The target is the H/ACA RNA-protein complex protein Gar1 from Candidatus Bathyarchaeota archaeon: MRRLGKILHASKSRSLIVKLEKPTPPKPGSKVFDEKLKEVGIVTDVFGPVSSPYVSIKPLITKLENYVGKTVYVLKD

The starting binder is an antibody Fv: VH: QVQLVQSGAEVKKPGASVKVSCKASGYTDDDHKMHWVRQAPGQGLEWMGYIYPLYDFQKYNEKFRGKATMTSDTSASTAYMELSSLRSDDTAVYYCARYDYTDEPREYWGQGTTVTVSS VL: DIVMTQSPSTLSASVGDRVTITCKASQDIYQFVAWYQQKPGKAPKLLISDANTLLSGVPSRFSGSGSGTEFTLTISSLQPDDFATYFCQQSYIYPYTFGQGTKLEIK

In silico complex, binder last:
């Protein structure tokens, strides 16, 4: 598991937005997990500056607001 | 409910510029992407890119980089797309579109703006 | 760019028919496919997102299925209002791309 960062907000278009802690972005289609290894969603977009990228996650969960501030991870490789 | 109302049809000469507007009414904020899609006469649909006002971010289809410039004015609930150095193959209908991911998901499209480039 | 290939290009059918339109992606796009309906002179209308999610206000006779590289749109009992052109679209990798369209005509 590789740490991406904390969920910054749940957008009104029902995406979870993460500001990456490191500049290496995940691949689109990567499955995203919480600290308890529950599937949270799938990476759909990487956007923003190369030095401070954001990641958009299409959720597989409901009640997105409860996930704001939680740390998320992807599988290595 | 949201309505997207676009500016009227434009007839331009080659080399000119045009700026198409797309005003959102009803439900407006900066936390929605606004997509632009074109359709040349008798052709299919072609995604041009989006603007995400909350993050001050634009994503362009590389085919249109340098041709199209997307901006927004959140206080006016309006997105803009400017096309520069127009050529006859820029003749198309240009649509704005946005998706609302509510409990009842919907997608809204503007009515389209016809841009005709001719001598 | 991901190529989306629709079949058939034109389909003739009668009211009451079951109709199926297929879309193939040039690579795995998971479930990130949408289906649109377009009538002449009108903007496209989104019917199905994420391969099988029916949008608000879309009749239940429309359904979508598939994942990976092959996707279908089905109309279970064709109505007069359903004669239009249909497009699939992938939203997995930029640039987003549409299929070439399927024109559904009255027989």
């Amino acid at each position: 598991m590789r740490r991406l960062g904390k969920i910054l907000h749940a957008s009104k278009s029902r995406s979870l937005i993460v500001k990456l802690e490191k500049p290496t972005p995940p691949k689109p289609g990567s499955k995203v997990f919480d600290e308890k290894l529950k599937e949270v969603g799938i990476v759909t977009d990487v956007f923003g500056p190369v030095s401070s990228p954001y990641v958009s996650i299409k959720p597989l969960i409901t009640k997105l607001e409860n996930y704001v501030g939680k740390t998320v991870y992807v599988l290595k490789d | 409910q949201v309505q997207l109302v676009q500016s009227g049809a434009e007839v331009k000469k080659p080399g000119a510029s045009v700026k198409v507007s797309c005003k959102a009414s009803g439900y407006t904020d900066d936390d929605h992407k606004m997509h632009w899609v074109r359709q040349a006469p008798g052709q299919g649909l072609e995604w041009m890119g989006y603007i995400y006002p909350l993050y001050d971010f634009q994503k362009y289809n590389e085919k249109f980089r340098g041709k199209a410039t997307m901006t927004s004015d959140t206080s006016a609930s309006t997105a803009y797309m400017e096309l520069s150095s127009l050529r006859s193959d820029d003749t198309a209908v240009y649509y704005c579109a946005r998706y609302d991911y509510t409990d009842e998901p919907r997608e809204y499209w503007g009515q389209g703006t016809t841009v005709t480039v001719s001598s | 760019d991901i190529v989306m290939t629709q079949s058939p290009s034109t389909l003739s059918a009668s009211v009451g028919d079951r109709v199926t339109i297929t879309c193939k992606a040039s690579q795995d796009i998971y479930q990130f496919v949408a289906w649109y309906q377009q009538k002449p002179g009108k903007a496209p209308k989104l019917l199905i997102s994420d391969a099988n999610t029916l949008l608000s206000g879309v009749p239940s006779r429309f359904s979508g299925s598939g994942s990976g590289t092959e996707f279908t749109l089905t109309i279970s009992s064709l109505q007069p209002d359903d004669f239009a052109t249909y497009f699939c679209q992938q939203s997995y990798i930029y640039p987003y791309t549409f299929g070439q369209g399927t024109k559904l005509e009255i027989k």

The site on Gar1 is mostly beta strand. It includes a largely aromatic patch of His9, Ile17, Phe47 and Tyr54, the charged Asp45 and Lys58, and a loop carrying Lys12 and Ser13. Antibody residues take the prefix H: or L: for the heavy or light chain and are numbered sequentially along each chain; residues without a prefix belong to Gar1. The structures are computed rather than measured, so read every effect on binding as a prediction.

The first mutant, with the starting design as its parent, is H:Tyr55Gly in CDR-H2. The tyrosine hydrogen-bonds to His9 and lies against His9, Ile17, Phe47 and Tyr54. Predicted affinity falls sharply, and the complex cannot be modeled reliably. Glycine probably leaves the patch uncovered and may also loosen the loop.

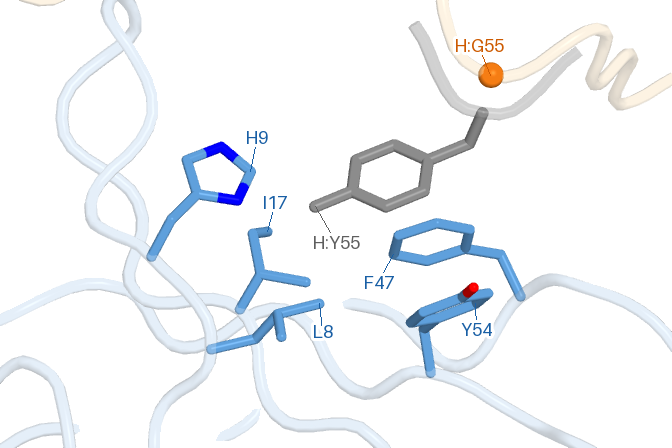
H:Tyr55Gly is laid onto the parent's pose, with the old side chain gray, the new residue orange, and Gar1's Leu8, His9, Ile17, Phe47 and Tyr54 blue. Only one of the repeated predictions is pictured each time, with dashes for its possible hydrogen bonds; some don't hold up in repeat predictions, and the text doesn't count them.

H:Tyr50Ser changes a CDR-H2 residue that hydrogen-bonds to Asp45. This mutant ranks far worse than the parent and has no dependable pose. Serine also has a hydroxyl, but its side chain is probably too short to reach the same carboxylate.

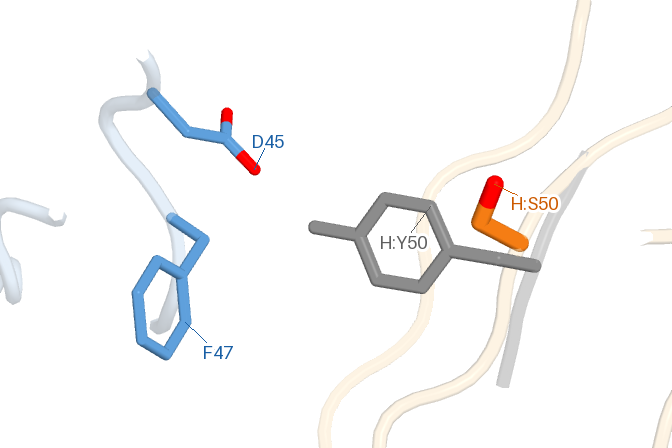
H:Tyr50Ser is overlaid on the parent's pose beside Asp45 and Phe47.

H:Tyr52Phe removes the hydroxyl from a CDR-H2 ring that only grazes His9, Ser11 and Phe47. The replacement is predicted to impair binding. The mutant's placement is uncertain, and the parent's faint contacts do not explain the loss.

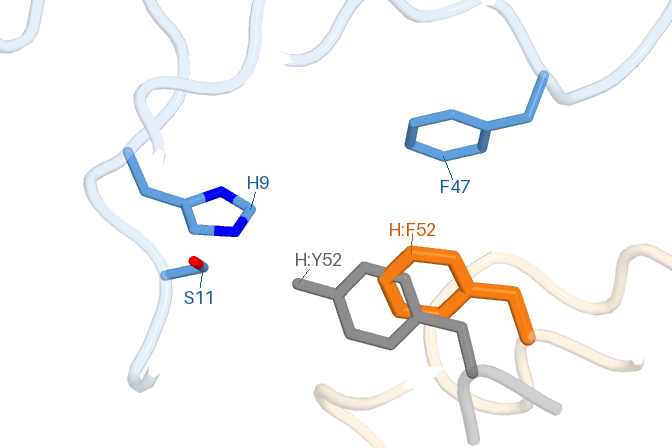
H:Tyr52Phe is shown with His9, Ser11 and Phe47.

In the same loop, H:Leu54Ile moves the branch point of a side chain that brushes His9. Predicted affinity is about unchanged, and the parent stays. Isoleucine makes no lasting contact with Gar1. Elsewhere, H:Asp29 settles against Lys12, while H:Asp31 loses its hydrogen bond to His9 and H:Tyr101 leaves Arg14, changes that may roughly cancel.

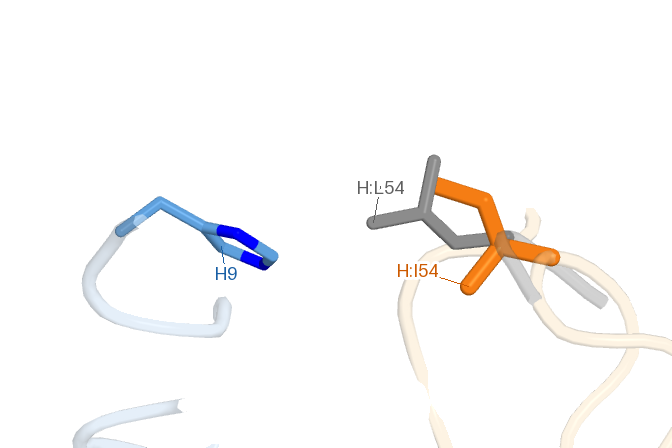
H:Leu54Ile is shown next to His9.

H:Tyr55Trp puts a larger ring system in place of the tyrosine that bonds to His9 and covers the aromatic patch. It is predicted to diminish binding greatly, and no reliable pose emerges. Taken with the glycine mutant, this suggests a need for tyrosine's particular size and shape, and perhaps its hydroxyl.

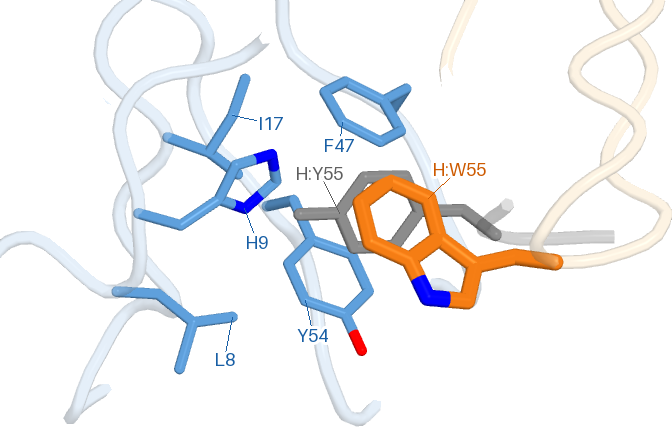
H:Tyr55Trp is laid onto the parent's pose among Leu8, His9, Ile17, Phe47 and Tyr54.

In CDR-H1, H:Tyr27Leu replaces a ring in marginal contact with Lys12. The mutant ranks about level with the parent and is not kept. Leucine has no consistent partner on Gar1, although H:Asp29 gains packing against Lys12. The ring seems to contribute little.

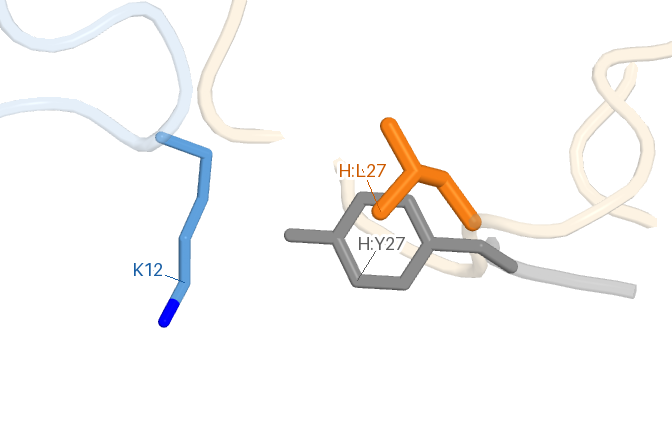
H:Tyr27Leu is shown near Lys12.

L:Tyr92Lys exchanges a CDR-L3 ring resting on Gly29 for a flexible, positive side chain. Predicted affinity holds about steady, so the tyrosine stays. The lysine just reaches Pro28. L:Phe32 gains contact with Pro28 and Gly29 but leaves Lys58, and L:Tyr94 comes away from Asp45. This edge of the interface appears able to trade contacts at little cost.

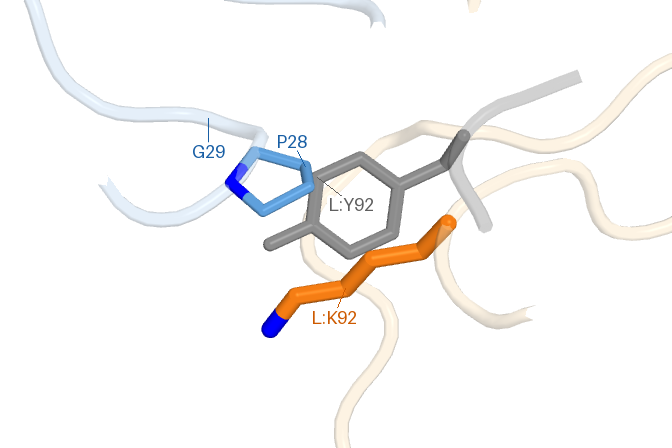
L:Tyr92Lys is shown with Pro28 and Gly29.

Next door, L:Ser91Thr adds a methyl group to a serine with no persistent contact with Gar1. The replacement is predicted to improve binding, and this mutant becomes the parent. The threonine hydrogen-bonds to Lys58 through both its backbone and its side chain. Its branched shape may hold these groups in positions that suit the lysine, which already pairs with L:Asp50 in the starting design.

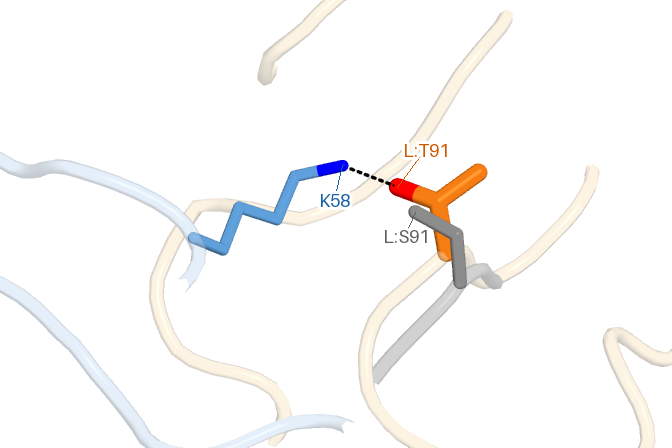
L:Ser91Thr is shown beside Lys58, with the old binder laid onto the new pose.

H:Lys33Gly removes a CDR-H1 side chain that lightly contacts Ser13, Asp45 and Ser56. Against the new parent it ranks far worse, with no trustworthy model of the complex. The positive charge near Asp45 may matter more than the light contact suggests, or glycine may make the backbone too flexible.

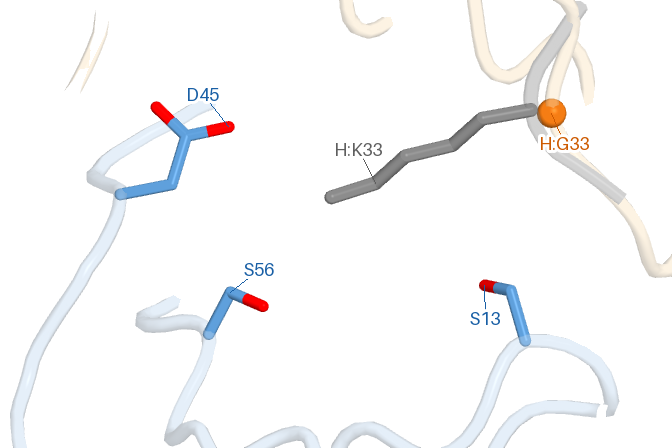
H:Lys33Gly is overlaid on the parent's pose with Ser13, Asp45 and Ser56.

H:Phe57Tyr adds a hydroxyl to the CDR-H2 ring that lies against Phe47 and Gly48. There is little change in predicted affinity, and the parent is retained. Tyrosine makes the same contacts, so the ring probably does the work while the hydroxyl is simply tolerated.

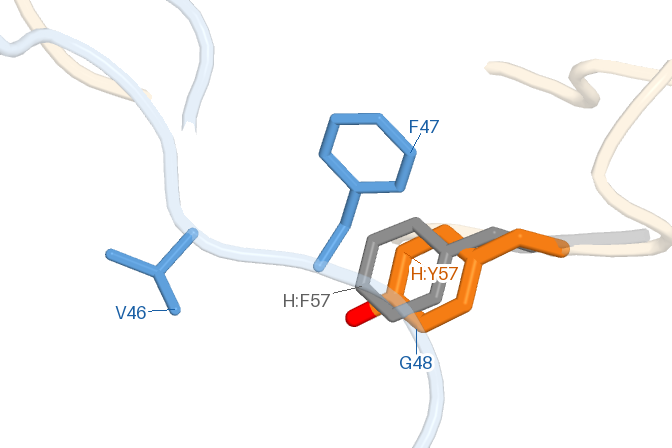
H:Phe57Tyr is shown with Val46, Phe47 and Gly48.

H:Phe57Ile swaps that same ring over Phe47 and Gly48 for a branched aliphatic group. Predicted affinity falls steeply, and the pose becomes uncertain. Since phenylalanine and tyrosine both serve, hydrophobicity alone seems insufficient. A flat ring can lie close to the backbone at a glycine in a way that isoleucine probably cannot.

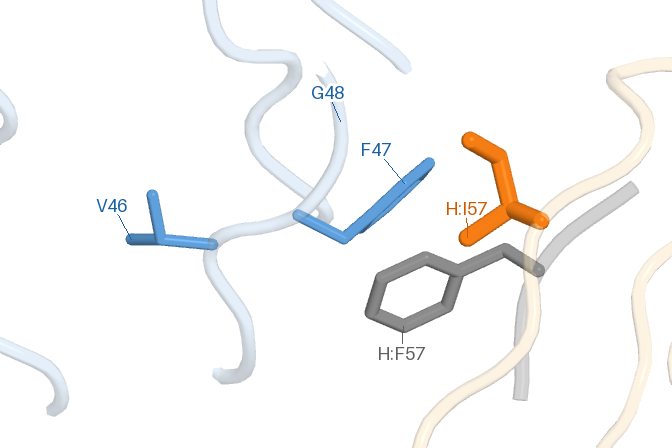
H:Phe57Ile is shown beside Val46, Phe47 and Gly48.

H:Tyr52Phe is now made in the parent carrying L:Ser91Thr, where H:Tyr52 sits against Phe47. Again it ranks worse. Phenylalanine keeps the Phe47 contact, but H:Asp31 loses its packing with Lys12. The cost in both backgrounds suggests a role for the hydroxyl, possibly in positioning the neighboring CDR-H1.

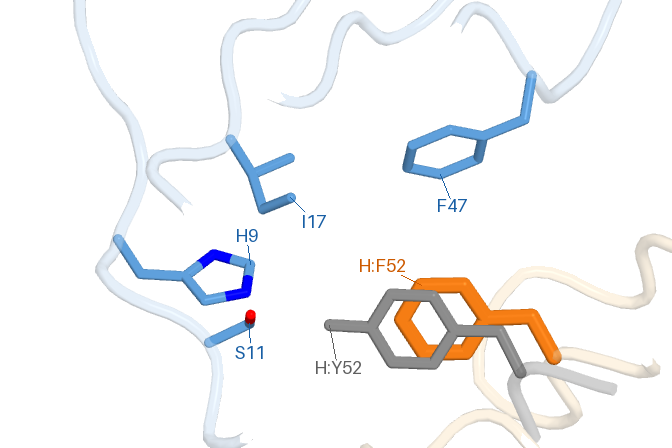
H:Tyr52Phe is shown with His9, Ser11, Ile17 and Phe47.

L:Tyr96Arg places a positive charge in CDR-L3, where the tyrosine only skims Thr44. It is predicted to boost binding and joins L:Ser91Thr in the parent. The arginine itself holds no stable contact with Gar1, but H:Tyr50 now presses against Asp45, and H:Lys59 hydrogen-bonds to the backbone of Val46. The benefit therefore looks indirect, perhaps through repositioned neighbors or a more favorable charge environment for Asp45.

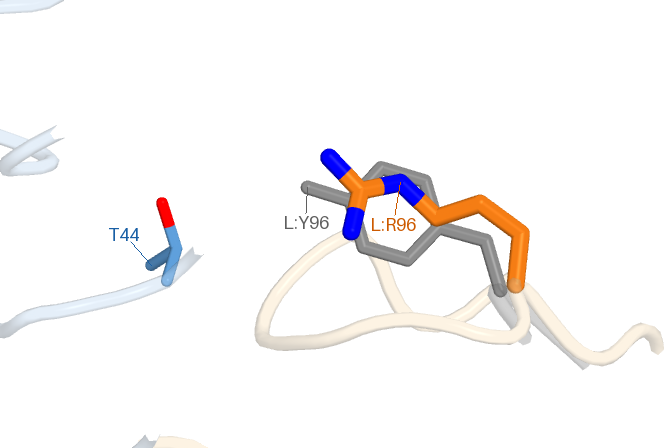
L:Tyr96Arg is shown near Thr44.

H:Tyr50His alters the tyrosine that now both hydrogen-bonds to Asp45 and rests against it. The replacement is predicted to impair binding severely, leaving no convincing pose. Histidine is aromatic and can donate a hydrogen bond, but like serine it is shorter than tyrosine. Reach is a plausible explanation for both results.

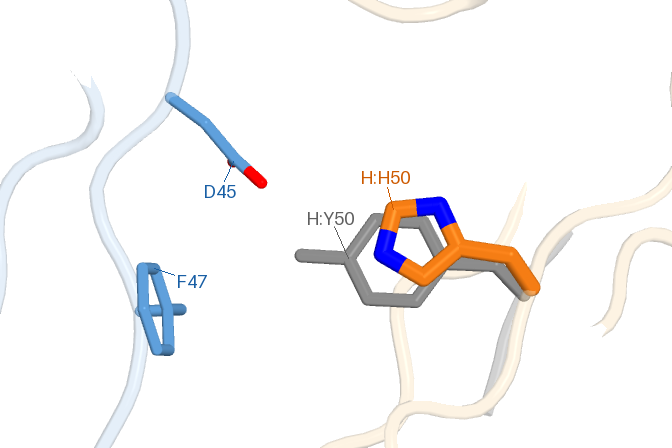
H:Tyr50His is laid onto the parent's pose beside Asp45 and Phe47.

In CDR-H1, H:Asp31Trp replaces an aspartate that nestles against Ser11 and Lys12 and hydrogen-bonds to the Lys12 backbone. The mutant ranks far worse and cannot be placed with confidence. Tryptophan lacks the carboxylate that accepts this bond, and its bulk probably crowds the target's loop.

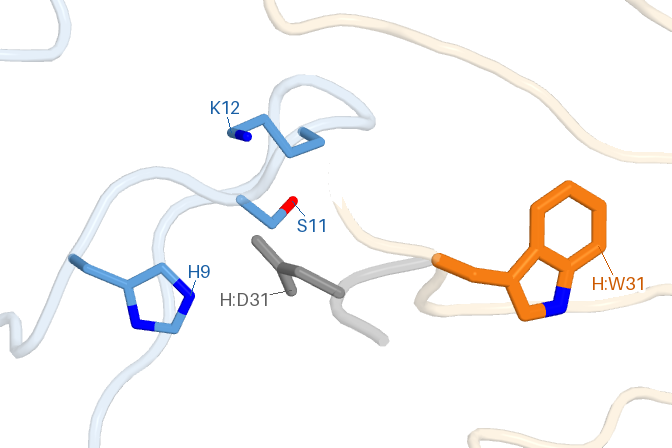
H:Asp31Trp is overlaid on the parent's pose with His9, Ser11 and Lys12.

L:Tyr94His puts a smaller, more polar ring at a CDR-L3 position that leans on Asp45. Predicted affinity falls. Histidine still meets Asp45, and H:Lys59 gains contact with that residue too, so the contacts do not account for the decline.

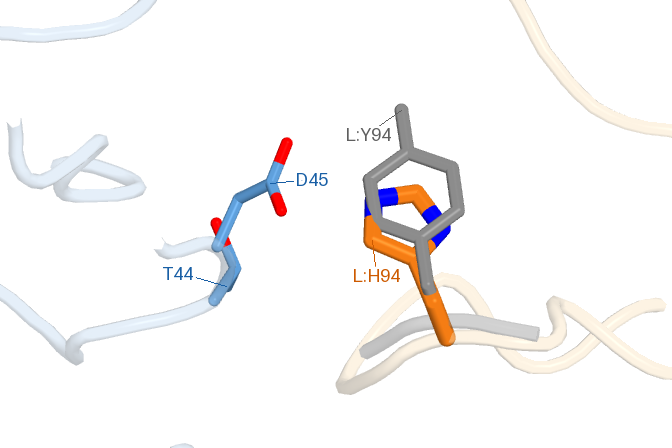
L:Tyr94His is shown with Thr44 and Asp45.

H:Leu54Ser turns the leucine at the fringe of His9 into a small polar residue. Predicted affinity rises, and the replacement is kept. Serine has no regular contact with Gar1, but the pose shifts. H:Lys33 gains a hydrogen bond to Ser56, H:Arg98 gains one to the Lys12 backbone, and H:Asp31 now bonds to that backbone through its own backbone instead of its side chain. In exchange, H:Tyr99 loses its packing with Ser13, and H:Tyr101 its backbone bond to Lys12. As isoleucine makes little difference in the starting design, shedding hydrophobic bulk may be what lets the antibody settle differently.

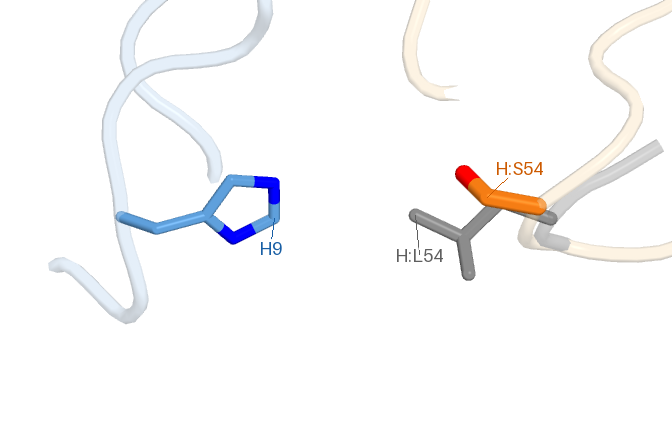
H:Leu54Ser is shown next to His9.

The best design overall is L:Ser91Thr + L:Tyr96Arg + H:Leu54Ser, which ranks far better than the start and has a confidently modeled interface: VH: QVQLVQSGAEVKKPGASVKVSCKASGYTDDDHKMHWVRQAPGQGLEWMGYIYPSYDFQKYNEKFRGKATMTSDTSASTAYMELSSLRSDDTAVYYCARYDYTDEPREYWGQGTTVTVSS VL: DIVMTQSPSTLSASVGDRVTITCKASQDIYQFVAWYQQKPGKAPKLLISDANTLLSGVPSRFSGSGSGTEFTLTISSLQPDDFATYFCQQTYIYPRTFGQGTKLEIK

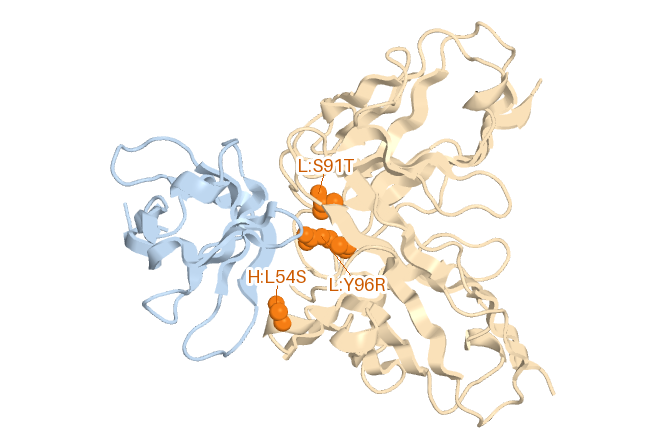
The whole final complex shows Gar1 in pale blue and the antibody in pale orange, with the side chains that differ from the start as orange spheres.

Against Gar1, the predictions favor a set of closely fitting aromatic rings in CDR-H2. H:Tyr55 covers His9, Ile17, Phe47 and Tyr54, H:Tyr52 adjoins Phe47 and does better with its hydroxyl, and either phenylalanine or tyrosine at H:57 lies over Phe47 and Gly48. Asp45 appears to suit a long hydrogen-bond donor and positive neighbors: in the final model it bonds to H:Tyr50, forms salt bridges with H:Lys33 and H:Lys59, and touches L:Tyr94. Lys58 is well served by the acidic L:Asp50 and by threonine at L:91, although the threonine's bonds are not evident in the final pose. The stretch from Ser11 to Arg14 is met by the compact H:Asp31 and by CDR-H3, often through backbone hydrogen bonds.

The predictions disfavor glycine or tryptophan at H:55, shorter polar residues at H:50, isoleucine at H:57, tryptophan at H:31, glycine at H:33 and histidine at L:94. They tolerate the replacements tried at H:27 and L:92. What they favor is keeping the central rings and charges while adjusting nearby positions that start with little direct contact, using threonine at L:91, arginine at L:96 and serine at H:54.